# Side-chain replacements in a minibinder against a Sphingomonas STAS/SEC14 protein

The starting design was a 90-residue, three-helix minibinder set against a STAS/SEC14 domain-containing protein from Sphingomonas.

Target sequence, possibly a single domain: MLTFTPLSPRAIEVTAEGHFTAADVAPALDKLAATLDTTPQLDILADVRGSPSVSLSAIAEELKHLPLLIRLIRAIDRVAIVADAGWVRTASRIESALIPGVHYEVYERKDEAHARAWLLRETDRPRPD

Starting binder: GSDYLLFFLFVFIRDLADAGELDEEDIEEVRDEFLDALESFADSNGSGDGDDEEELDESEMEELEKAFAKVFRKIRDKLRRRRRRRRRRR

Backbone model:
């Protein structure tokens, strides 16, 4: 399951759970394109449930739309990843290798409220006090 | 798990976009190089009847990541050389 839900004029929630094939990815990319057509600077809340997986067909579908993915990367300002405990370590290790131009933060499930507040710019502090 | 590949693709595309100077021809070349690498990986791992929809195991994901990393470096080096040539032709 891969779904896109508007959160604000500049923010979307992407929910990811389960196993993805081209059939899952193709309609999601269509929705992303429509979003980018109206929202040139985008913040993303990624709600990652469990340990999602992808097939070769899903990867191929993403690659076929590389120009769209480049548009997305250039449009992103903030990314908040909310994940279950088993995946948080993986996401945090990757974050330490990513820094320039994107404000990327990883949250455990219990801290989802902080992730939403930061992403919606209700606070500029990514960490709770 | 497949979570490495999702984050690898995000990091890779971000680094490619940051390399700058991606015109339409460059983007098409990058797309084709990665699709060719994916196809070669699938052929080498015996992916046939419906296998392209199955979950990749951890070893297969690592091998695919290495293949993509090679393509990424090739393209980054090519784009960097093209940028240097354009500067010299001022």
């Amino acid at each position: 399951m891969l779904t896109f839900t508007p959160l604000s004029p500049r923010a979307i929630e992407v929910t990811a759970e389960g196993h993805f094939t081209a059939a899952d990815v193709a309609p999601a990319l269509d929705k992303l394109a429509a979003t980018l057509d109206t929202t040139p600077q985008l913040d993303i809340l990624a709600d990652v449930r469990g340990s999602p997986s992808v097939s070769l067909s899903a990867i191929a579908e993403e690659l076929k739309h590389l120009p769209l993915l480049i548009r997305l990367i250039r449009a992103i300002d903030r990314v908040a990843i909310v994940a279950d405990a088993g995946w948080v370590r993986t996401a945090s290790r990757i974050e330490s290798a990513l820094i320039p131009g994107v404000h990327y933060e990883v949250y455990e499930r219990k801290d989802e409220a902080h992730a939403r507040a930061w992403l919606l710019r209700e606070t500029d502090r990514p960490r709770p006090d | 798990g497949s979570d490495y590949l999702l984050f690898f693709l995000f990091v890779f595309i971000r680094d490619l976009a940051d390399a700058g100077e991606l015109d339409e021809e460059d983007i098409e070349e990058v797309r084709d190089e990665f699709l060719d690498a994916l196809e070669s990986f699938a052929d080498s791992n015996g992916s046939g009847d419906g296998d392209d929809e199955e979950e990749l195991d951890e070893s297969e994901m690592e091998e695919l990541e290495k293949a993509f990393a090679k393509v990424f470096r090739k393209i980054r080096d090519k784009l960097r050389r093209r940028r240097r040539r354009r500067r010299r032709r001022r």

All structures and effects described here were predicted by models, and none was tested by experiment.

The binder's first helix lay along a largely hydrophobic surface, with Asp3 and Phe7 against target Trp87, and Phe10 and Ile13 against target Ile73. Its second helix followed the target stretch from Leu56 to Ile70, presenting Ile27, Phe34, Leu35 and Leu38. The ensuing loop hydrogen-bonded to the target through its backbone, and the third helix rested Phe68 on target Ile59. This design was the initial reference, meaning the best design so far, from which each mutant was made.

## 1. p.Ser2Tyr, p.Phe10Glu and p.Phe68Met

Against the reference, these replacements were predicted to leave binding about unchanged. Tyr2 lost the serine's hydrogen bonds to the target backbone, Glu10 gave up packing on target Ile73, Ile76 and Leu98, and Met68 left target Ile59. The contacts did not explain why such losses cost so little. The reference stood.

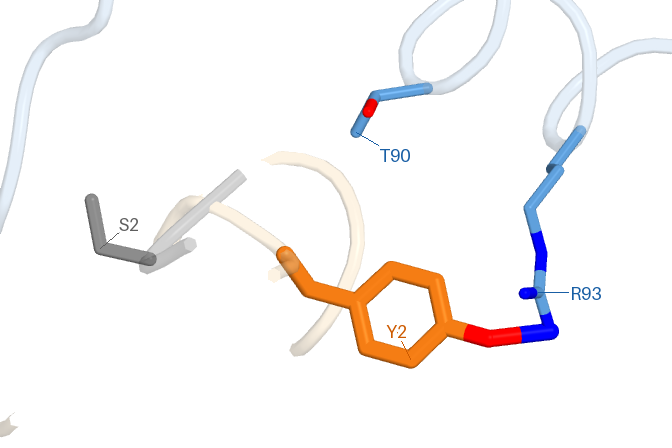
The p.Ser2Tyr site with target Thr90 and Arg93, the old binder overlaid on the new pose (old side chain gray, new orange, target residues blue). These views use one predicted model apiece and draw its polar contacts as dashes; the text follows the consensus of the predictions, so the two can differ.

## 2. p.Gly1Ser

The p.Gly1Ser mutant was classified computationally as affinity-neutral. Neither residue held a steady target contact at the binder's N-terminus. Nearby, binder Leu6 took over from Asp3 and Phe7 in packing on target Trp87, apparently an even trade. The serine was not kept.

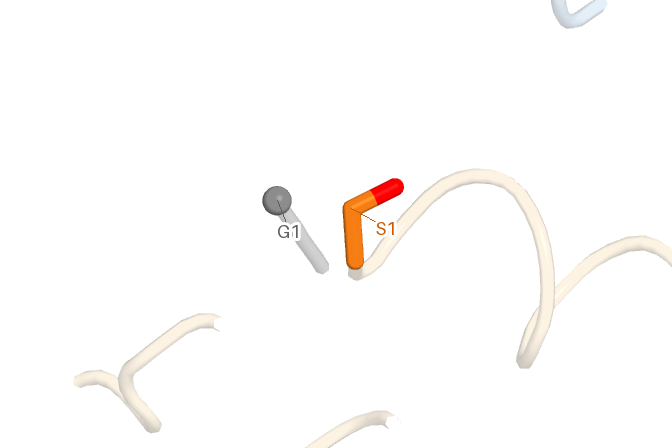
The p.Gly1Ser site, old binder overlaid on the new pose, with no target residue near enough to draw.

## 3. p.Leu6Met

Relative to the reference, p.Leu6Met was expected to bind about the same. Methionine lay against target Val54 just as leucine had, one similarly sized hydrophobic side chain standing in for another. The reference remained.

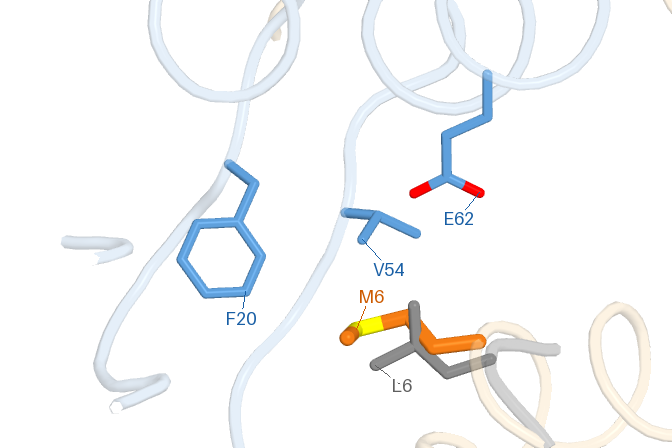
The p.Leu6Met site with target Phe20, Val54 and Glu62.

## 4. p.Ser2Met, p.Glu53Leu and p.Glu55Leu

This combination was predicted to make a poorer binder than the reference and was dropped. Met2 touched target Val54 but lacked the serine's hydrogen bonds. In the binder loop, Leu53 exchanged target His19 and Thr21 for target Leu56, while Leu55 let go of target Ser53. The whole pose shifted, and no single replacement could be blamed.

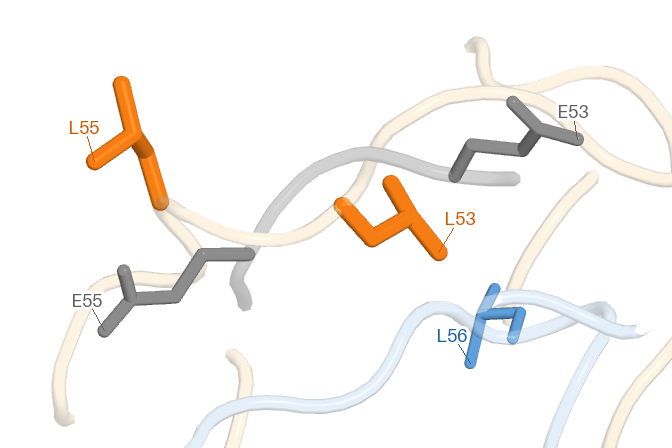
The p.Glu53Leu and p.Glu55Leu sites with target Leu56, old binder overlaid on the new pose.

## 5. p.Ser2Ala, p.Ala17Asp and p.Leu38Ile

The predicted classification was affinity-neutral. Asp17 formed a salt bridge with target Arg74, and Ile38 kept the leucine's partners while adding target Leu63. Ala2, having no hydroxyl, lost the hydrogen bonds to the target backbone. Gains and losses may have cancelled, and the reference stayed.

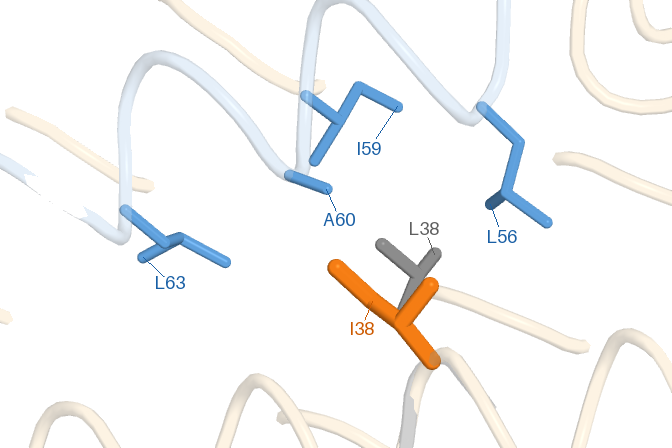
The p.Leu38Ile site with target Leu56, Ile59, Ala60 and Leu63.

## 6. p.Gly1Ser, p.Asp3Phe and p.Arg14Ala

Relative to the reference, this mutant was predicted to bind better. Asp3 had engaged only target Trp87, whereas Phe3 settled among target Ala16, Phe20, Val48, Pro52 and Trp87, with a backbone hydrogen bond to Pro52. Ser1 now touched target Ser51 and hydrogen-bonded to Pro52 and Trp87. Ala14 kept target Ile73 but lost Leu98.

Filling a nonpolar pocket with an aromatic ring seemed the likeliest gain, particularly as Ser1 alone had been neutral, but Phe3 was not introduced in isolation. All three replacements entered the new reference.

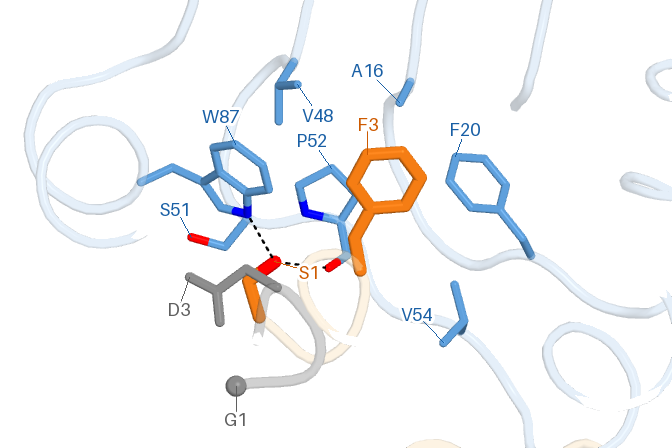
The p.Asp3Phe and p.Gly1Ser sites with target Ala16, Phe20, Val48, Ser51, Pro52, Val54 and Trp87.

## 7. p.Leu56Met

Against the reference, p.Leu56Met was predicted to give a better binder. Binder Met56 rested on target Leu56 as its predecessor had. Elsewhere, binder Phe7 gained target Ala91, and binder Asp52 traded backbone bonds with target Leu56 and Ser57 for contacts with His19 and Thr21. The flexible, unbranched methionine may have let the loop resettle. It was carried forward.

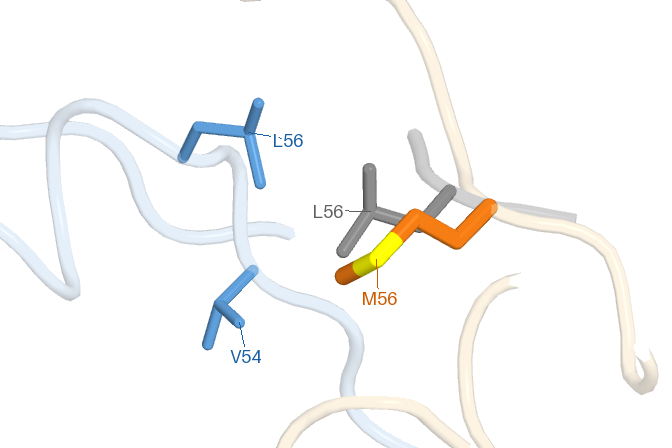
The binder's p.Leu56Met site with target Val54 and Leu56.

## 8. p.Leu38Met, p.Glu54Lys and p.Glu65Phe

Modelling classified this mutant as affinity-reducing. Met38 retained the leucine's partners and Lys54 only grazed the target, but Phe65 gave up the glutamate's salt bridge to target Arg93 and found nothing in return. That lost charge pair was a plausible, unproven cause. None of the three was kept.

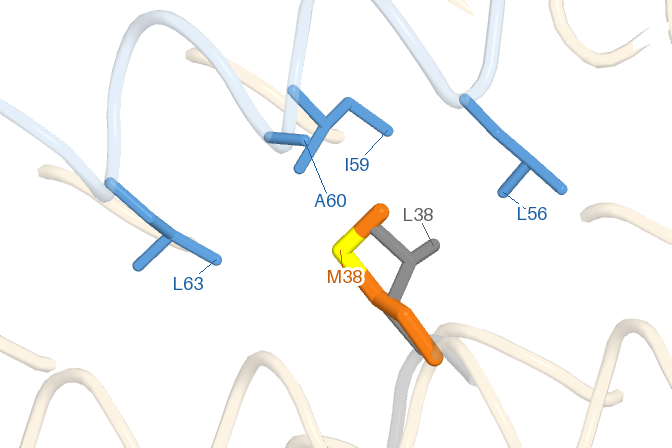
The p.Leu38Met site with target Leu56, Ile59, Ala60 and Leu63.

## 9. p.Ser2Asn, p.Leu38Tyr and p.Phe68Tyr

Compared with the reference, this mutant was expected to bind far worse and was discarded. Asn2 lost the backbone bond to target Pro52. Tyr38 lost target Ile59, although Tyr68 still reached it, and binder Phe7 came away from target Ile81 and Ala91. A bulky, polar-tipped ring may have fitted poorly at position 38, where isoleucine had been tolerated, though the other replacements could have contributed.

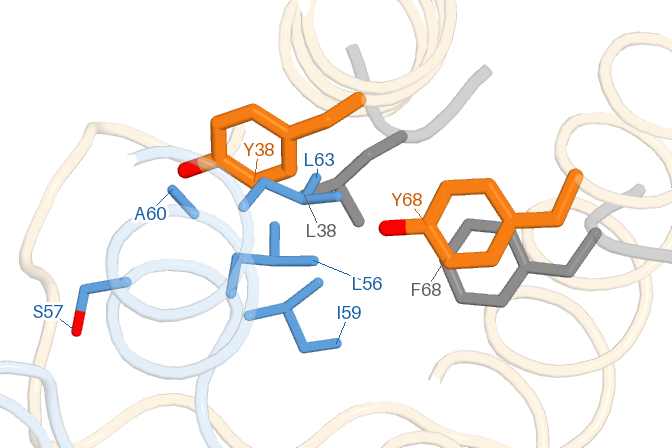
The p.Leu38Tyr and p.Phe68Tyr sites with target Leu56, Ser57, Ile59, Ala60 and Leu63.

## 10. p.Phe3Leu, p.Ser47Tyr and p.Glu54Asn

These replacements were predicted to leave binding much as in the reference, which stood. Leu3 no longer reached target Ala16 or Val54 but retained the rest of the pocket and the backbone bond, suggesting that hydrophobicity mattered more than aromaticity. Tyr47 added packing on target Leu56, possibly in compensation, while Asn54 merely brushed target His19.

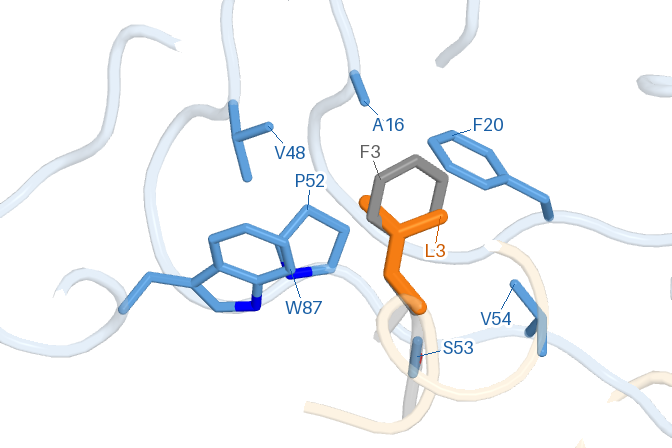
The p.Phe3Leu site with target Ala16, Phe20, Val48, Pro52, Ser53, Val54 and Trp87.

## 11. p.Ser1Gln, p.Phe34Trp and p.Asp52Tyr

The computed classification was strongly affinity-reducing. Gln1 hydrogen-bonded to target Ser51 instead of Pro52, and binder Ser2 also lost its bond to that proline. Trp34 stayed on target Leu63, while Tyr52 abandoned target His19 and Thr21 to lie along Ser55 to Ser57. Disturbance at the N-terminus, in the loop or both may have been responsible. The mutant was set aside.

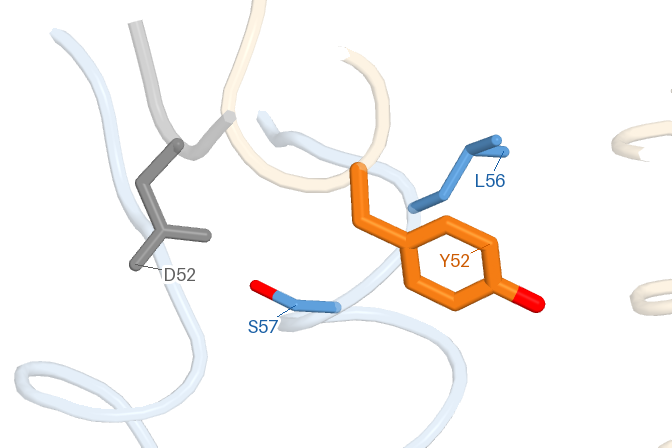
The p.Asp52Tyr site with target Leu56 and Ser57, old binder overlaid on the new pose.

## 12. p.Ser1Trp

Relative to the reference, p.Ser1Trp was predicted to bind far worse. Trp1 made a backbone bond to target Pro52 but lost the serine's packing on target Ser51. Along the helix, binder Tyr4, Phe7 and Phe8 lost target Trp87, Ala91 and Arg93, respectively. The large indole probably disturbed the seating of the helix, and serine was retained.

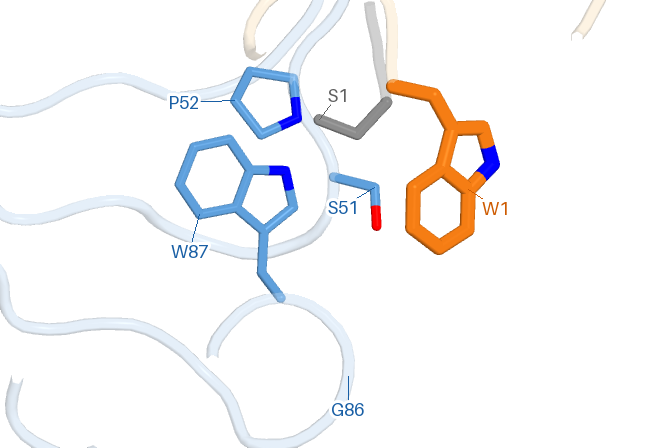
The p.Ser1Trp site with target Ser51, Pro52, Gly86 and Trp87.

## 13. p.Leu6Met, p.Phe72His and p.Arg84Ala

Against the reference, this trio was predicted to yield a better binder, and all three were carried forward. Met6 kept target Val54 and Glu62 and exchanged Ile59 for Ala58. Binder positions 72 and 84 had no steady target contact before or after. Since p.Leu6Met alone had been neutral in the starting design, the contacts left the gain unexplained.

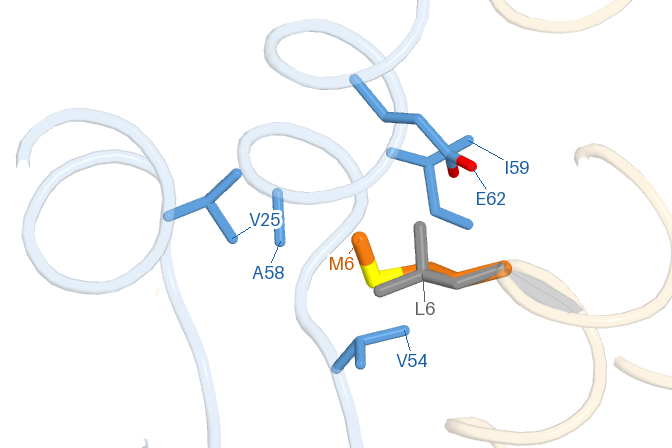
The p.Leu6Met site with target Val25, Val54, Ala58, Ile59 and Glu62.

## 14. p.Leu9Ile, p.Arg31Glu and p.Leu35Met

This mutant was classed as affinity-neutral in the predictions. Ile9 added target Glu62 to its contact with Leu63, Met35 preserved packing on target Ala60 and Leu63, and Glu31 only skimmed target Leu66, where arginine had packed. Conservative hydrophobic exchanges appeared tolerable here, and the reference was unchanged.

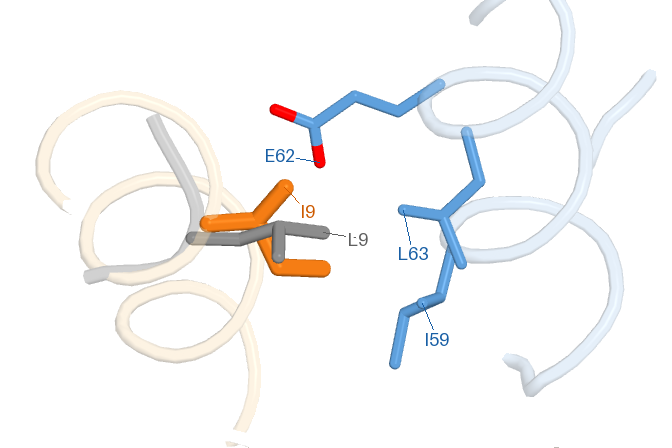
The p.Leu9Ile site with target Ile59, Glu62 and Leu63.

## 15. p.Arg31Trp, p.Asp52Gln and p.Leu64Tyr

Beside the reference, this mutant was expected to bind far worse and was not kept. Binder Arg31 had rested on target Leu66, Asp52 had tied the loop to target His19, Thr21, Ser55 and Ser57, and Leu64 had scarcely met the target. The mutant could not be placed reliably, so there were no new contacts to interpret.

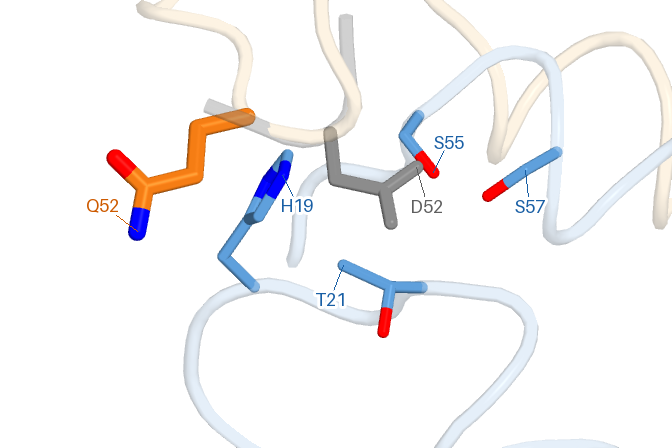
The p.Asp52Gln site with target His19, Thr21, Ser55 and Ser57, the mutant overlaid on the earlier pose.

## 16. p.Ser47Ile

Against the reference, p.Ser47Ile was predicted to leave binding essentially unchanged. Isoleucine packed against target Leu56, which serine had only grazed. Other binder side chains already covered that residue, so another may have added little. Serine stayed.

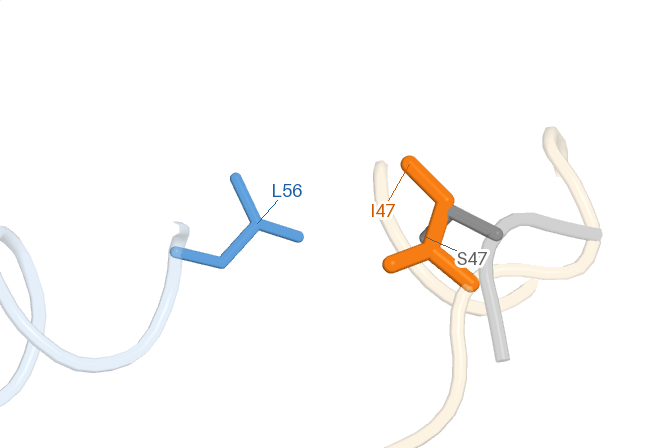
The p.Ser47Ile site with target Leu56.

## 17. p.Phe3Arg

For p.Phe3Arg, the predicted classification was strongly affinity-reducing. Arg3 kept only target Trp87 from the whole pocket, and binder Ser2 lost its hydrogen bonds to target Pro52 and Val54. Burying a charge among nonpolar groups is costly, which probably explained why arginine, like the original aspartate, stayed out while phenylalanine and leucine went in. Phe3 was retained.

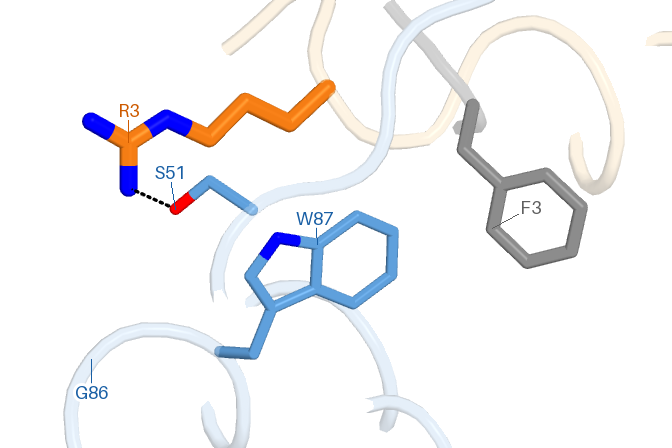
The p.Phe3Arg site with target Ser51, Gly86 and Trp87, old binder overlaid on the new pose.

## 18. p.Phe34Gln, p.Leu38Tyr and p.Glu54Lys

Relative to the reference, this mutant was predicted to bind far worse and was dropped. Gln34 still met target Leu63, but offered a polar amide in place of a hydrophobic ring. Tyr38 again lost target Ile59, and Lys54 remained peripheral. Binder Tyr4, Phe7 and Phe8 also shed contacts. This strengthened the suspicion against Tyr38 without isolating it.

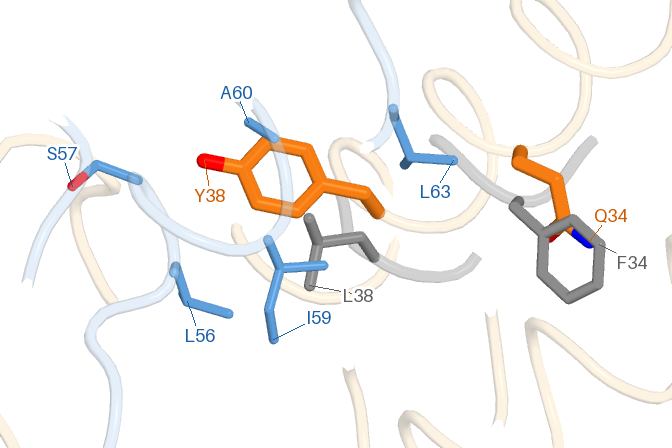
The p.Leu38Tyr and p.Phe34Gln sites with target Leu56, Ser57, Ile59, Ala60 and Leu63.

## The final design and what the target favored

The best design was mutant 13, predicted to bind far better than the start, with a confidently modelled interface. It carried p.Gly1Ser, p.Asp3Phe, p.Leu6Met, p.Arg14Ala, p.Leu56Met, p.Phe72His and p.Arg84Ala.

Final binder: SSFYLMFFLFVFIADLADAGELDEEDIEEVRDEFLDALESFADSNGSGDGDDEEEMDESEMEELEKAFAKVHRKIRDKLRRRRARRRRRR

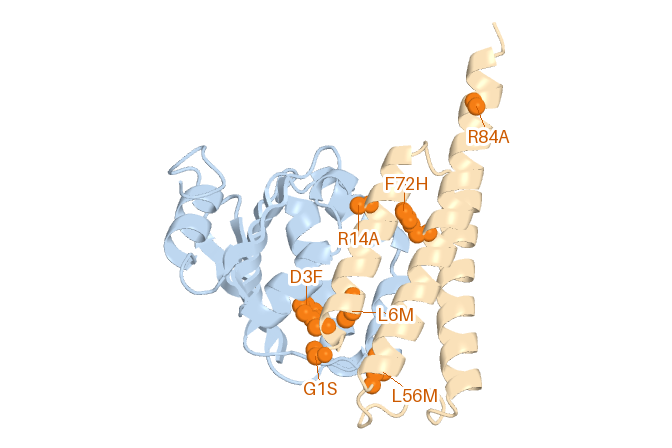
The whole final complex, target pale blue and binder pale orange, with side chains that differ from the start as orange spheres.

Most clearly, the predictions favored a hydrophobic residue at binder position 3, phenylalanine or perhaps leucine, in the pocket lined by target Phe20, Val48, Pro52 and Trp87. They also favored a small residue at position 1 and intact backbone bonds from positions 2 and 3 to target Pro52. Binder Met6, Phe7, Phe8 and Val11 continued the nonpolar face.

On the second helix, the preferred designs had Phe34 against target Leu63 and leucine at position 38 against target Ile59, with isoleucine tolerated. Methionine was favored over leucine at binder position 56. The best design also kept binder Asp52 anchoring the loop and Glu65 paired with target Arg93, though neither was tested alone.

The predictions argued directly against arginine at position 3 and tryptophan at position 1 and, more tentatively, against tyrosine at position 38 or replacing Phe34, Asp52 or Glu65.